# Mutating a minibinder against a PEP-CTERM protein

One aspartate stands apart in the binding site we examine here: it lies on a strand, while the target residues around it belong to loops. The target is a PEP-CTERM sorting domain-containing protein from the Telluria group, possibly just one domain of it, and the binder is a helical minibinder of 84 residues.

Target: MKNLKKTALASGLTLALLGGITPASQATVLTINFSLNGAFSGGVPSAPADPTAVFATAVFDDGGGTGSVTLTMSVLSNLLVGAYVNDWYFNLDPSITNQVNAPTFTHDASTTAASSITVFKNPNGFPNCCKADGTGGDYDINFEFPTANPGQLARNATSKYTLTGAGLTANSFNYLSVPQNADGGSYISAIHVQGYNDSVWIAGNGSTGGGGGGGGGGGSGGEVPEPGSLLLVGLGLLSLGLGRKLRLGSKTE

Starting binder: MDREVEREMREFLRAIRRLDRRAYRRARRALREAQRRGYPPRYVMAYVIRTVLYYARRYQGDPELRARLIARAREYNGALLRSR

Here is the predicted structure of the unmutated complex.
């Protein structure tokens, strides 16, 4: 039916009714951008010189389904030569019981491999497997990357994994770390950057949206949706037939 | 910002209370604990939301209530993150 109905959805698709073909769900993409102005402990490298420039990204894309999420961790060309990311921290929605036993992580062999992946499986809800130095909080997941050559996650490198577990979506990773103390911060992701005469912990800024265009983050960040704010978003702006929960650019809740 | 977070927290707690009084009492305990630790309001709300999400796992015998608790907590988590 519907199709069918009557939402301007027919802008190219109407009919479909119903021979058992379901419309594809809109992917949720969580993009986390890192710039030097997110530093919370340590000394920043000399590049990028502009502290607002994005130099690393993490992108979670669930393809519109549940149970499988692609994570792409990228370091851009503007990070100081010789510097690299040795730890990348994330969090996990505590309500998904099928995720209590850690997602399965499948490496895309064409990309940089983590040397180890730690997922905290504490059923009591406030694990602290992974403390970011100083005041960055306690996290649920660490991707640790080589600190020696070859194999570092350095400028122009990407590391890609498929995370599998029932109920996973991109939003499963959109949760704040637990602060370590009253002075502590709380962030959805943090990275540790080394390879120069210092090191630094940097918090990321995240946004979510449907698949398709968005503001420019690094790399494939061009696919990052606008931060739920909201303008006319082609996908749901017209309220057209398929999942129209998209209320005007505002994000799902 | 802090005022808006505090309002969102009250609305969240009220919504949880309407769904389940045990979850509400656990959320209130988490709120008092986070305030005692001195967390800023934004992080207090994050702590309370994660507590509700964790405790919803215990509602295996009532999957509709479990789903409603999770959906409300996820809704408010999304709102919290957008309000930075």
């Amino acid at each position: 039916m519907k199709n069918l109905k009557k939402t301007a959805l027919a802008s190219g698709l109407t009919l479909a009714l119903l021979g058992g073909i379901t419309p594809a769900s809109q992917a949720t993409v969580l993009t986390i951008n890192f710039s030097l102005n997110g530093a919370f402990s340590g000394g920043v490298p000399s590049a990028p010189a502009d502290p607002t420039a994005v130099f690393a990204t993490a992108v979670f894309d669930d393809g519109g389904g549940t149970g499988s999420v692609t994570l792409t961790m990228s370091v851009l060309s503007n990070l100081l030569v010789g510097a690299y990311v040795n730890d990348w921290y994330f969090n996990l929605d505590p309500s998904i019981t099928n995720q209590v036993n850690a997602p399965t992580f499948t490496h895309d062999a064409s990309t940089t491999a983590a040397s180890s992946i730690t997922v905290f499986k504490n059923p009591n809800g406030f694990p602290n497997c992974c403390k970011a130095d100083g005041t960055g909080g306690d996290y649920d997941i660490n991707f640790e990357f080589p600190t020696a050559n070859p194999g570092q996650l350095a400028r122009n490198a990407t590391s890609k994994y498929t995370l599998t577990g029932a109920g996973l979506t991109a939003n499963s990773f959109n949760y704040l770390s637990v602060p370590q103390n009253a002075d502590g911060g709380s962030y959805i992701s943090a990275i540790h950057v080394q390879g120069y005469n210092d090191s630094v912990w940097i918090a990321g800024n995240g946004s979510t949206g449907g698949g398709g265009g968005g503001g420019g983050g690094g790399g494939s960040g061009g696919e990052v949706p606008e931060p739920g704010s909201l303008l006319l978003v082609g996908l749901g702006l017209l309220s057209l037939g398929l999942g129209r929960k998209l209320r005007l650019g505002s994000k799902t809740e | 910002m802090d005022r808006e977070v505090e309002r969102e927290m009250r609305e969240f707690l009220r919504a949880i209370r309407r769904l389940d009084r045990r979850a509400y009492r656990r959320a209130r305990r988490a709120l008092r604990e986070a305030q005692r630790r001195g967390y800023p309001p934004r992080y207090v709300m994050a702590y309370v939301i994660r507590t509700v999400l964790y405790y919803a796992r215990r509602y295996q015998g009532d999957p509709e209530l479990r789903a409603r608790l999770i959906a409300r907590a996820r809704e408010y988590n999304g709102a919290l993150l957008r309000s930075r």

Structures and outcomes alike come from computed models of the interface, and no affinity has been measured. Each step mutates the binder, starting from the best design so far, and is judged against that design.

## Step 1: L81G

Binder L81, on helix 4, packs against target N174 and L176. With L81G, the binder is predicted to grip the target far worse. No reliable binding arrangement emerges. Glycine removes the hydrophobic side chain and loosens helices, and either effect could explain the loss.

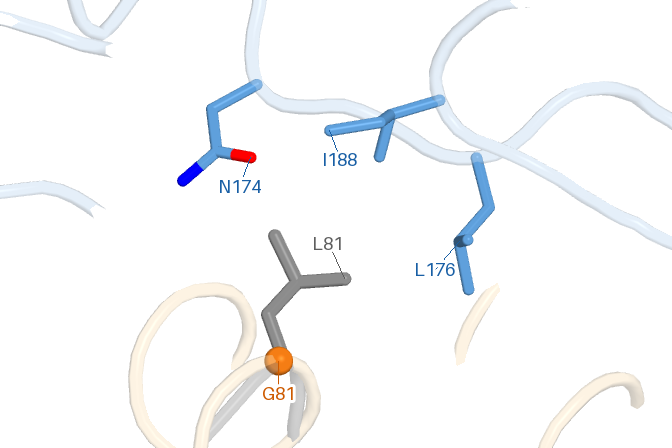
L81G overlaid on the earlier pose near target N174, L176 and I188, with the old side chain gray, the new residue orange and the target blue. Dashes in these pictures mark polar contacts in a single prediction; the text follows the consensus of the predictions, so the two can differ.

## Step 2: R50M, R66E and R74F

Binder R50, on helix 3, rests on target P94 and F126 and forms a salt bridge with D140, the strand aspartate. On helix 4, R66 grazes target S95 and R74 pairs with target D93. In silico, these mutations should sharply lower affinity. The variant cannot be placed with confidence. Losing the arginines that meet aspartates is a plausible cause, but the mutations cannot be judged separately.

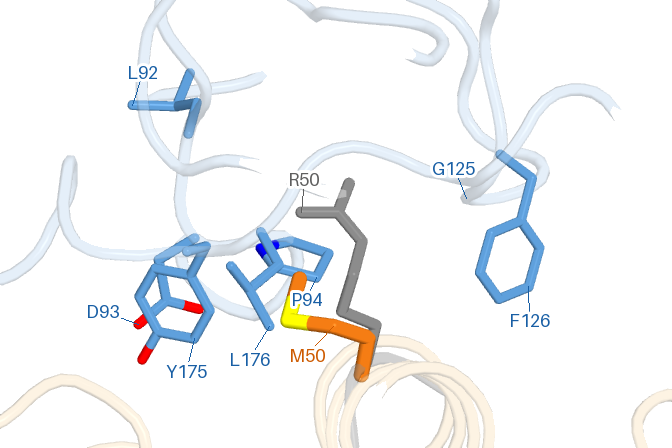
R50M overlaid on the earlier pose near target D93, P94 and F126.

## Step 3: Y43P, E75R and L81Y

Binder Y43, on helix 3, lies against target P179, G185 and S186, hydrogen bonding to the S186 backbone. E75 has no lasting target contact, and L81 meets target N174 and L176. Consider this combination, which is expected to worsen binding greatly. Its position on the target is unresolved. Proline may disrupt helix 3, or tyrosine may fit poorly where leucine sat.

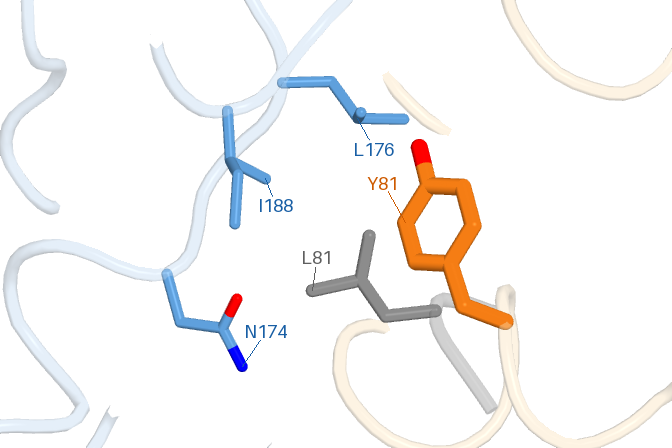
L81Y overlaid on the earlier pose near target N174, L176 and I188.

## Step 4: R50W

Here the only mutation is at binder R50, the partner of target P94, F126 and D140. Benchmarked against the best design so far, R50W ranks lower for predicted binding. The binder shifts, and tryptophan covers target P94, G125 and F126, but the salt bridge is gone. Aromatic packing apparently cannot make up for the charge pair.

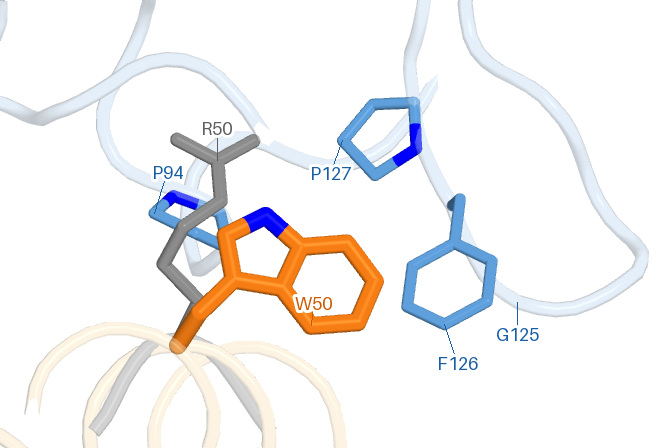
R50W near target P94, G125, F126 and P127, with the old binder overlaid on the new pose.

## Step 5: R58A

Binder R58, on helix 3, makes no consistent contact with the target. For the R58A variant, predicted affinity improves, and we carry the mutation forward. The binder repositions, although alanine stays out of contact too. The contacts do not explain the gain; alanine's preference for helices is one possibility.

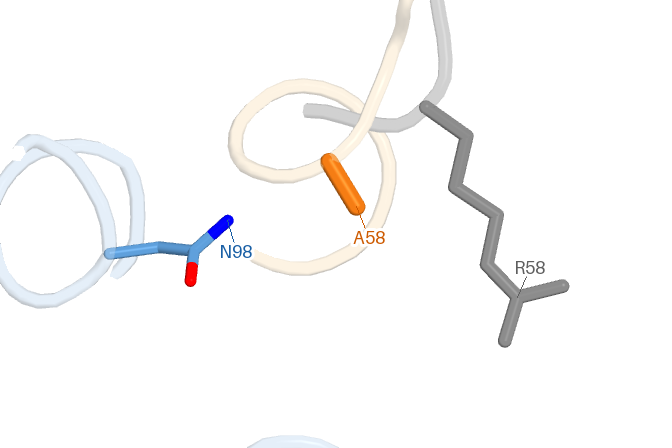
R58A shown with target N98.

## Step 6: Y43D, Y54L and N77L

Binder Y43 packs against target P179, G185 and S186. Y54, also on helix 3, touches target P123 and N124 and hydrogen bonds to the N122 and P123 backbone. N77, on helix 4, bonds to the backbone of target N174 and leans on Y175. Note the prediction for this trio: binding goes down steeply. No dependable pose is found. Leucine side chains cannot form hydrogen bonds, and aspartate brings charge to a packing site, so any of the three might contribute.

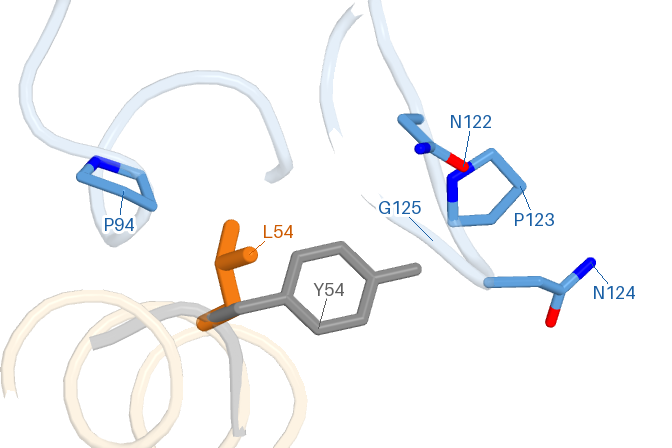
Y54L overlaid on the earlier pose near target N122, P123 and N124.

## Step 7: R37K, Y54S and Y76R

Binder R37, on helix 2, only brushes target A182. Y54 engages the target's N122 to N124 loop, and Y76, on helix 4, has no regular partner on the target. With these mutations, the binder is predicted to grip better, and all three are kept.

K37 and R76 make no lasting contact, while S54 hydrogen bonds to the backbone of target P123 and N124. As the binder shifts, its R50 gains packing on target F126 and a bond to the G125 backbone, and its R57 bonds to the backbone of target P94. A small polar side chain may let helix 3 settle against these loops, though we cannot credit serine alone.

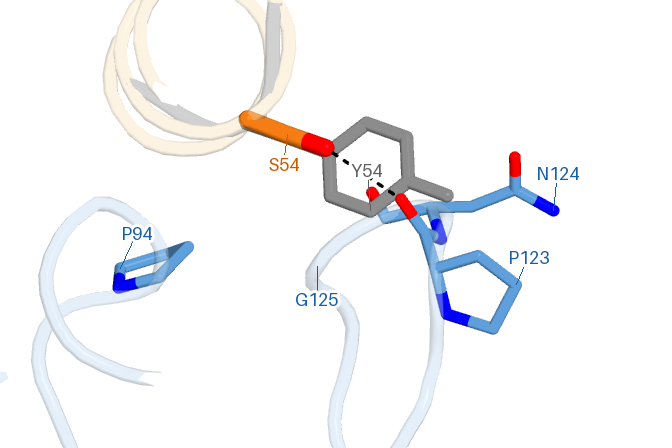
Y54S near target P94, P123, N124 and G125, with the old binder overlaid on the new pose.

## Step 8: R7P, R14Y and R74F

Binder R7 and R14, on helix 1, do not engage the target. R74 forms a salt bridge with target D93 and a hydrogen bond with S95. In silico, this set should greatly reduce affinity. The model gives no trustworthy placement. Phenylalanine can make neither of the R74 interactions, but proline may also damage helix 1.

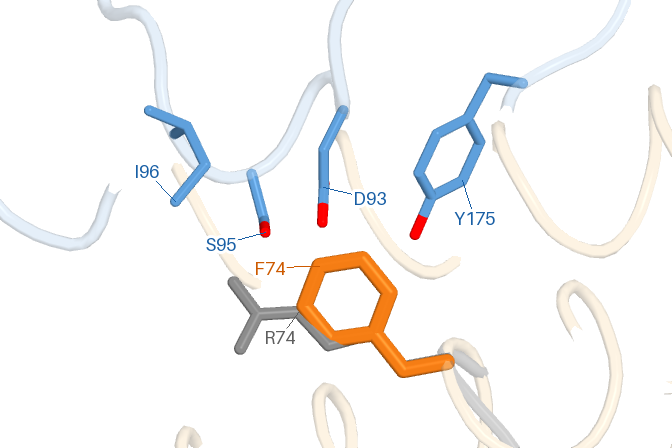
R74F overlaid on the earlier pose near target D93, S95, I96 and Y175.

## Step 9: R26L

Binder R26 sits on helix 2 without a persistent target contact. Consider R26L, which is predicted to make binding much worse. Leucine finds no partner either, yet the binder moves: its R50 loses the bond to the target G125 backbone, and its S54 and R57 lose theirs to the P123 backbone. The effect seems indirect, and the contacts do not reveal how it arises.

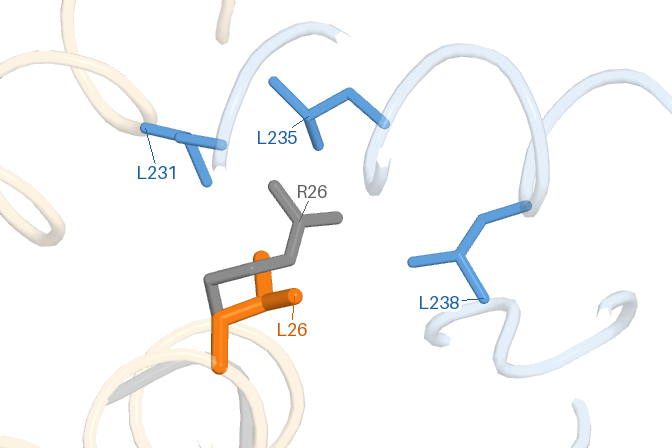
R26L shown with target L231, L235 and L238, with the old binder overlaid on the new pose.

## Step 10: Y39W

Binder Y39, in the loop before helix 3, rests on target P179. Benchmarked against the best design so far, Y39W ranks far lower for modelled binding. Tryptophan spreads over target V178, P179, N181 and A182 and bonds to the N181 backbone. Meanwhile the pose changes, and binder R50 and R57 lose their backbone bonds to target G125 and P123, respectively. The larger ring may gain local contact at the expense of the overall fit.

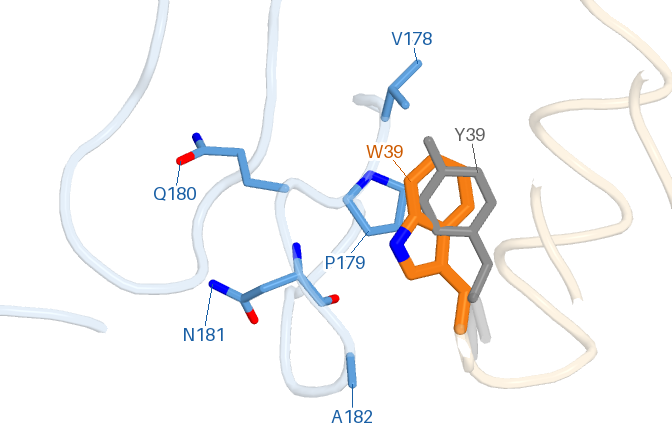
Y39W near target V178, P179, N181 and A182.

## Step 11: M9H

Binder M9, on helix 1, has no stable contact with the target. For the M9H variant, computed affinity declines sharply. Histidine also stays clear of the target, but in the shifted pose binder R50 picks up target V178 and loses its bond to G125. Perhaps methionine supports the binder's own fold; the interface offers no direct explanation.

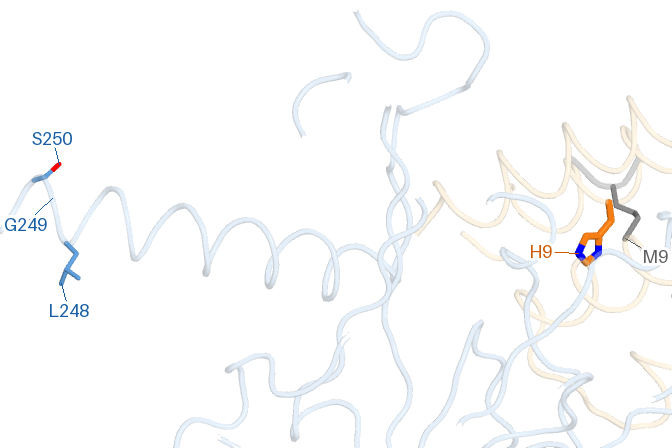
M9H shown with target L248, G249 and S250.

## Step 12: Y47A

Binder Y47, on helix 3, packs against target F126. Note the forecast for Y47A: binding falls a long way. Alanine keeps no hold on the target, and the binder adopts a different pose. This suggests that the aromatic contact helps set the binder's orientation.

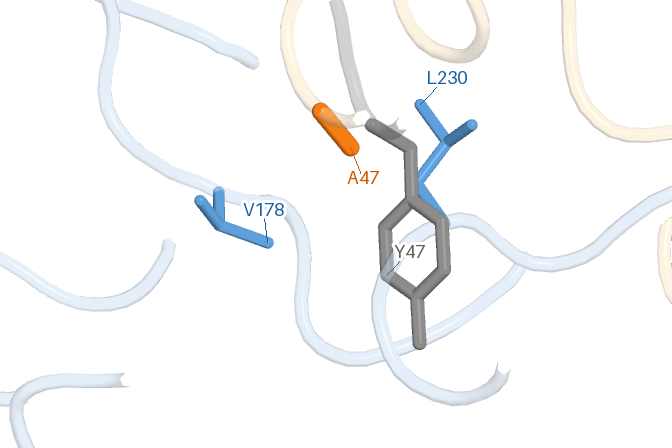
Y47A shown with target V178 and L230, with the old binder overlaid on the new pose.

## Step 13: M9H, E11R and L53Q

Binder M9 and E11, on helix 1, lack regular target contacts, whereas L53, on helix 3, nestles against target P94, S95 and Y175. With these mutations, the binder is expected to grip far worse. No convincing complex is predicted. Polar glutamine may suit the proline and tyrosine rings poorly, but M9H is costly by itself, so we learn little about L53Q.

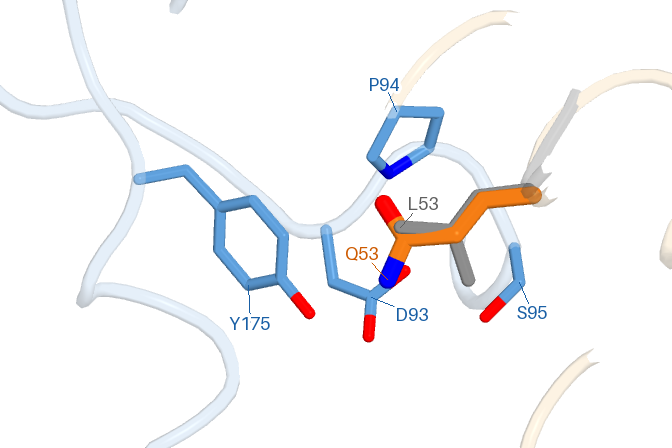
L53Q overlaid on the earlier pose near target P94, S95 and Y175.

## Step 14: R66E

Binder R66 makes only glancing contact with target S95. In silico, R66E should lower affinity drastically. The binder has no well-defined placement. So light a contact hardly explains this, though reversing the charge may disfavor the approach to a loop that carries target D93. This mutation could also account for much of the loss in step 2.

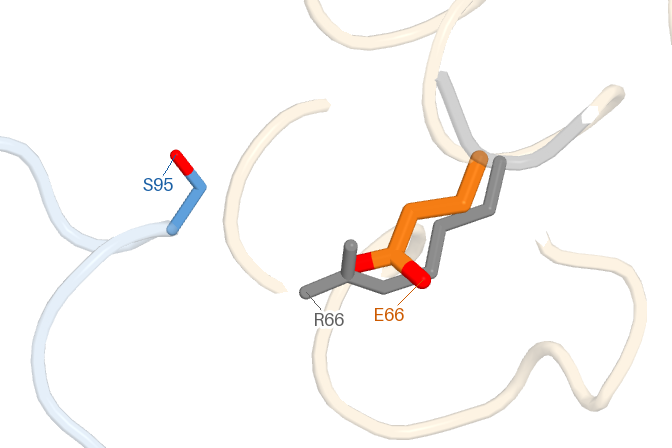
R66E overlaid on the earlier pose near target S95.

## Step 15: E8S, R50Q and A79D

Binder E8, on helix 1, and A79, on helix 4, have no steady partners on the target. R50 now touches target P94, F126 and P127, bonds to the G125 backbone and pairs with D140. Consider these three mutations, which the model expects to weaken binding severely. The pose is left uncertain. Neutral glutamine cannot form the salt bridge, which fits the R50W result, although the other mutations may contribute.

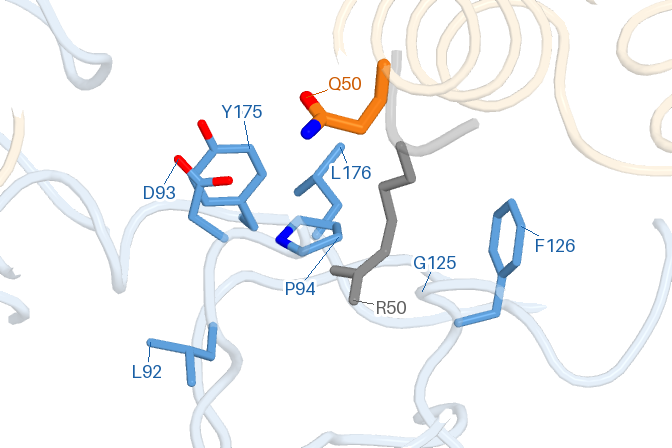
R50Q overlaid on the earlier pose near target P94, G125 and F126.

## Step 16: I70K

Binder I70, on helix 4, sits against target S95. Benchmarked against the best design so far, I70K ranks far lower for predicted binding. No credible pose results. Lysine probably packs less well than the compact, branched isoleucine, even with the acidic target D93 in the same loop.

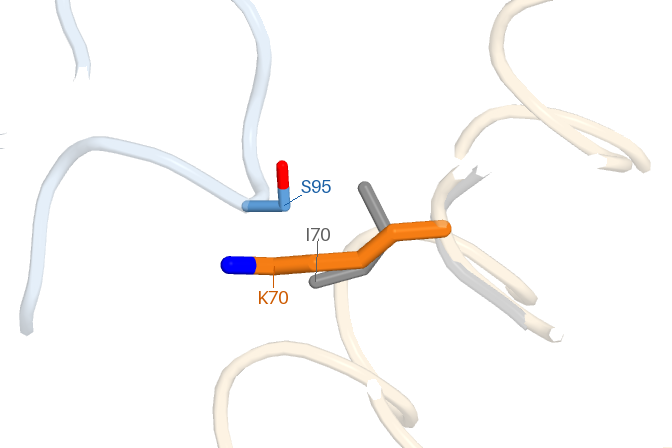
I70K overlaid on the earlier pose near target S95.

## Step 17: L81K

Binder L81 still lies against target N174 and L176. For the L81K variant, predicted affinity drops heavily. The model cannot settle on a placement. Glycine and lysine each fare badly alone here, as does tyrosine in combination, suggesting a need for a medium-sized hydrophobic side chain.

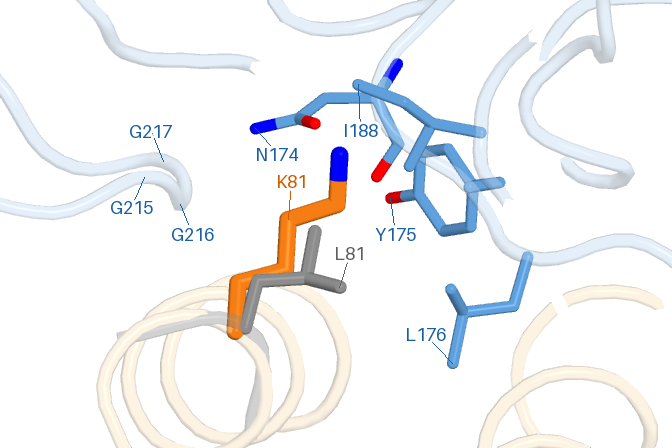
L81K overlaid on the earlier pose near target N174, Y175, L176 and I188.

## Step 18: Y43S

Binder Y43 now lies across target L176, S177, V178, P179 and S186. Note the prediction for Y43S: binding goes up, and the mutation is kept. Serine still touches target P179 and hydrogen bonds to S186. The binder shifts, bringing its L80 onto target L176, while its R50 loses packing on target F126 and its R57 loses a bond to the T97 backbone.

A small, neutral hydroxyl side chain may fit this loop more comfortably. Proline and aspartate, tried only in combinations that fare badly, would add a helix kink or a charge.

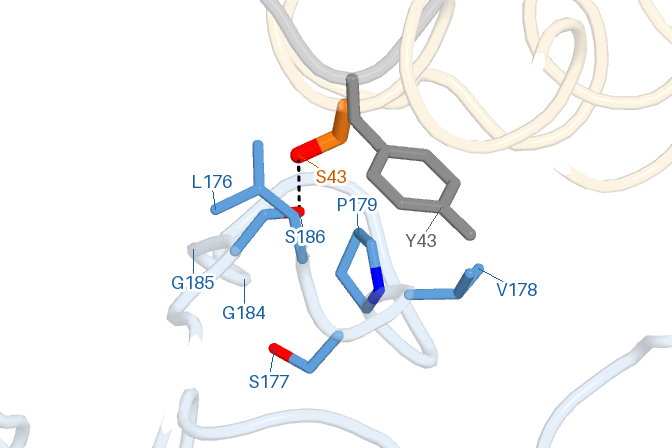
Y43S near target L176, V178, P179 and S186.

## The resulting design

The best design overall comes from step 18 and carries R37K, Y43S, Y54S, R58A and Y76R. Its predicted binding is far better than that of the starting binder, and its interface is modelled with confidence.

Final binder: MDREVEREMREFLRAIRRLDRRAYRRARRALREAQRKGYPPRSVMAYVIRTVLSYARAYQGDPELRARLIARARERNGALLRSR

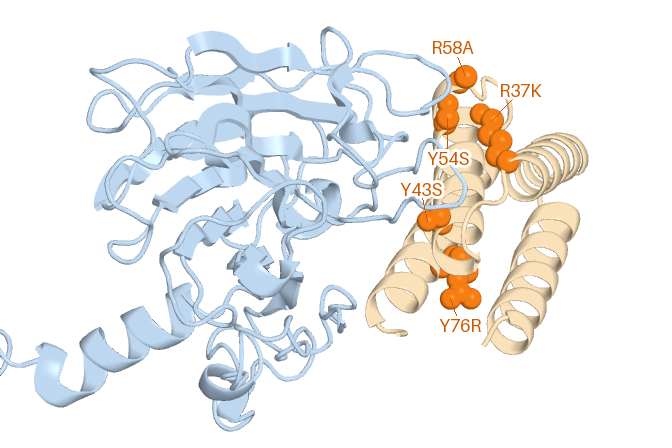
The final complex, with the target pale blue, the binder pale orange and the side chains that differ from the start as orange spheres.

## What this target wants from a binder

The predictions favor an interface carried by helices 3 and 4, with arginines facing the target's aspartates. Binder R50 pairs with D140 and R74 with D93, though position 74 is never mutated alone.

They also favor aromatic and hydrophobic packing: binder Y47 on target F126 and V178, I70 on S95, L81 on N174 and L176, and Y39 on V178 and P179. Binder L53 packs against target P94 and Y175, but its role is not isolated.

Polar side chains appear to suit the loop edges. Serine is favored at binder position 43, beside target S186, and, less certainly, at 54, beside the target N124 backbone. Binder R57 and N77 supply further hydrogen bonds to the target backbone.

The predictions argue against tryptophan at binder positions 39 and 50, alanine at 47, glutamate at 66, lysine at 70 or 81, and glycine at 81. They also urge care away from the interface, since M9H and R26L each bring a large predicted loss without steadily touching the target.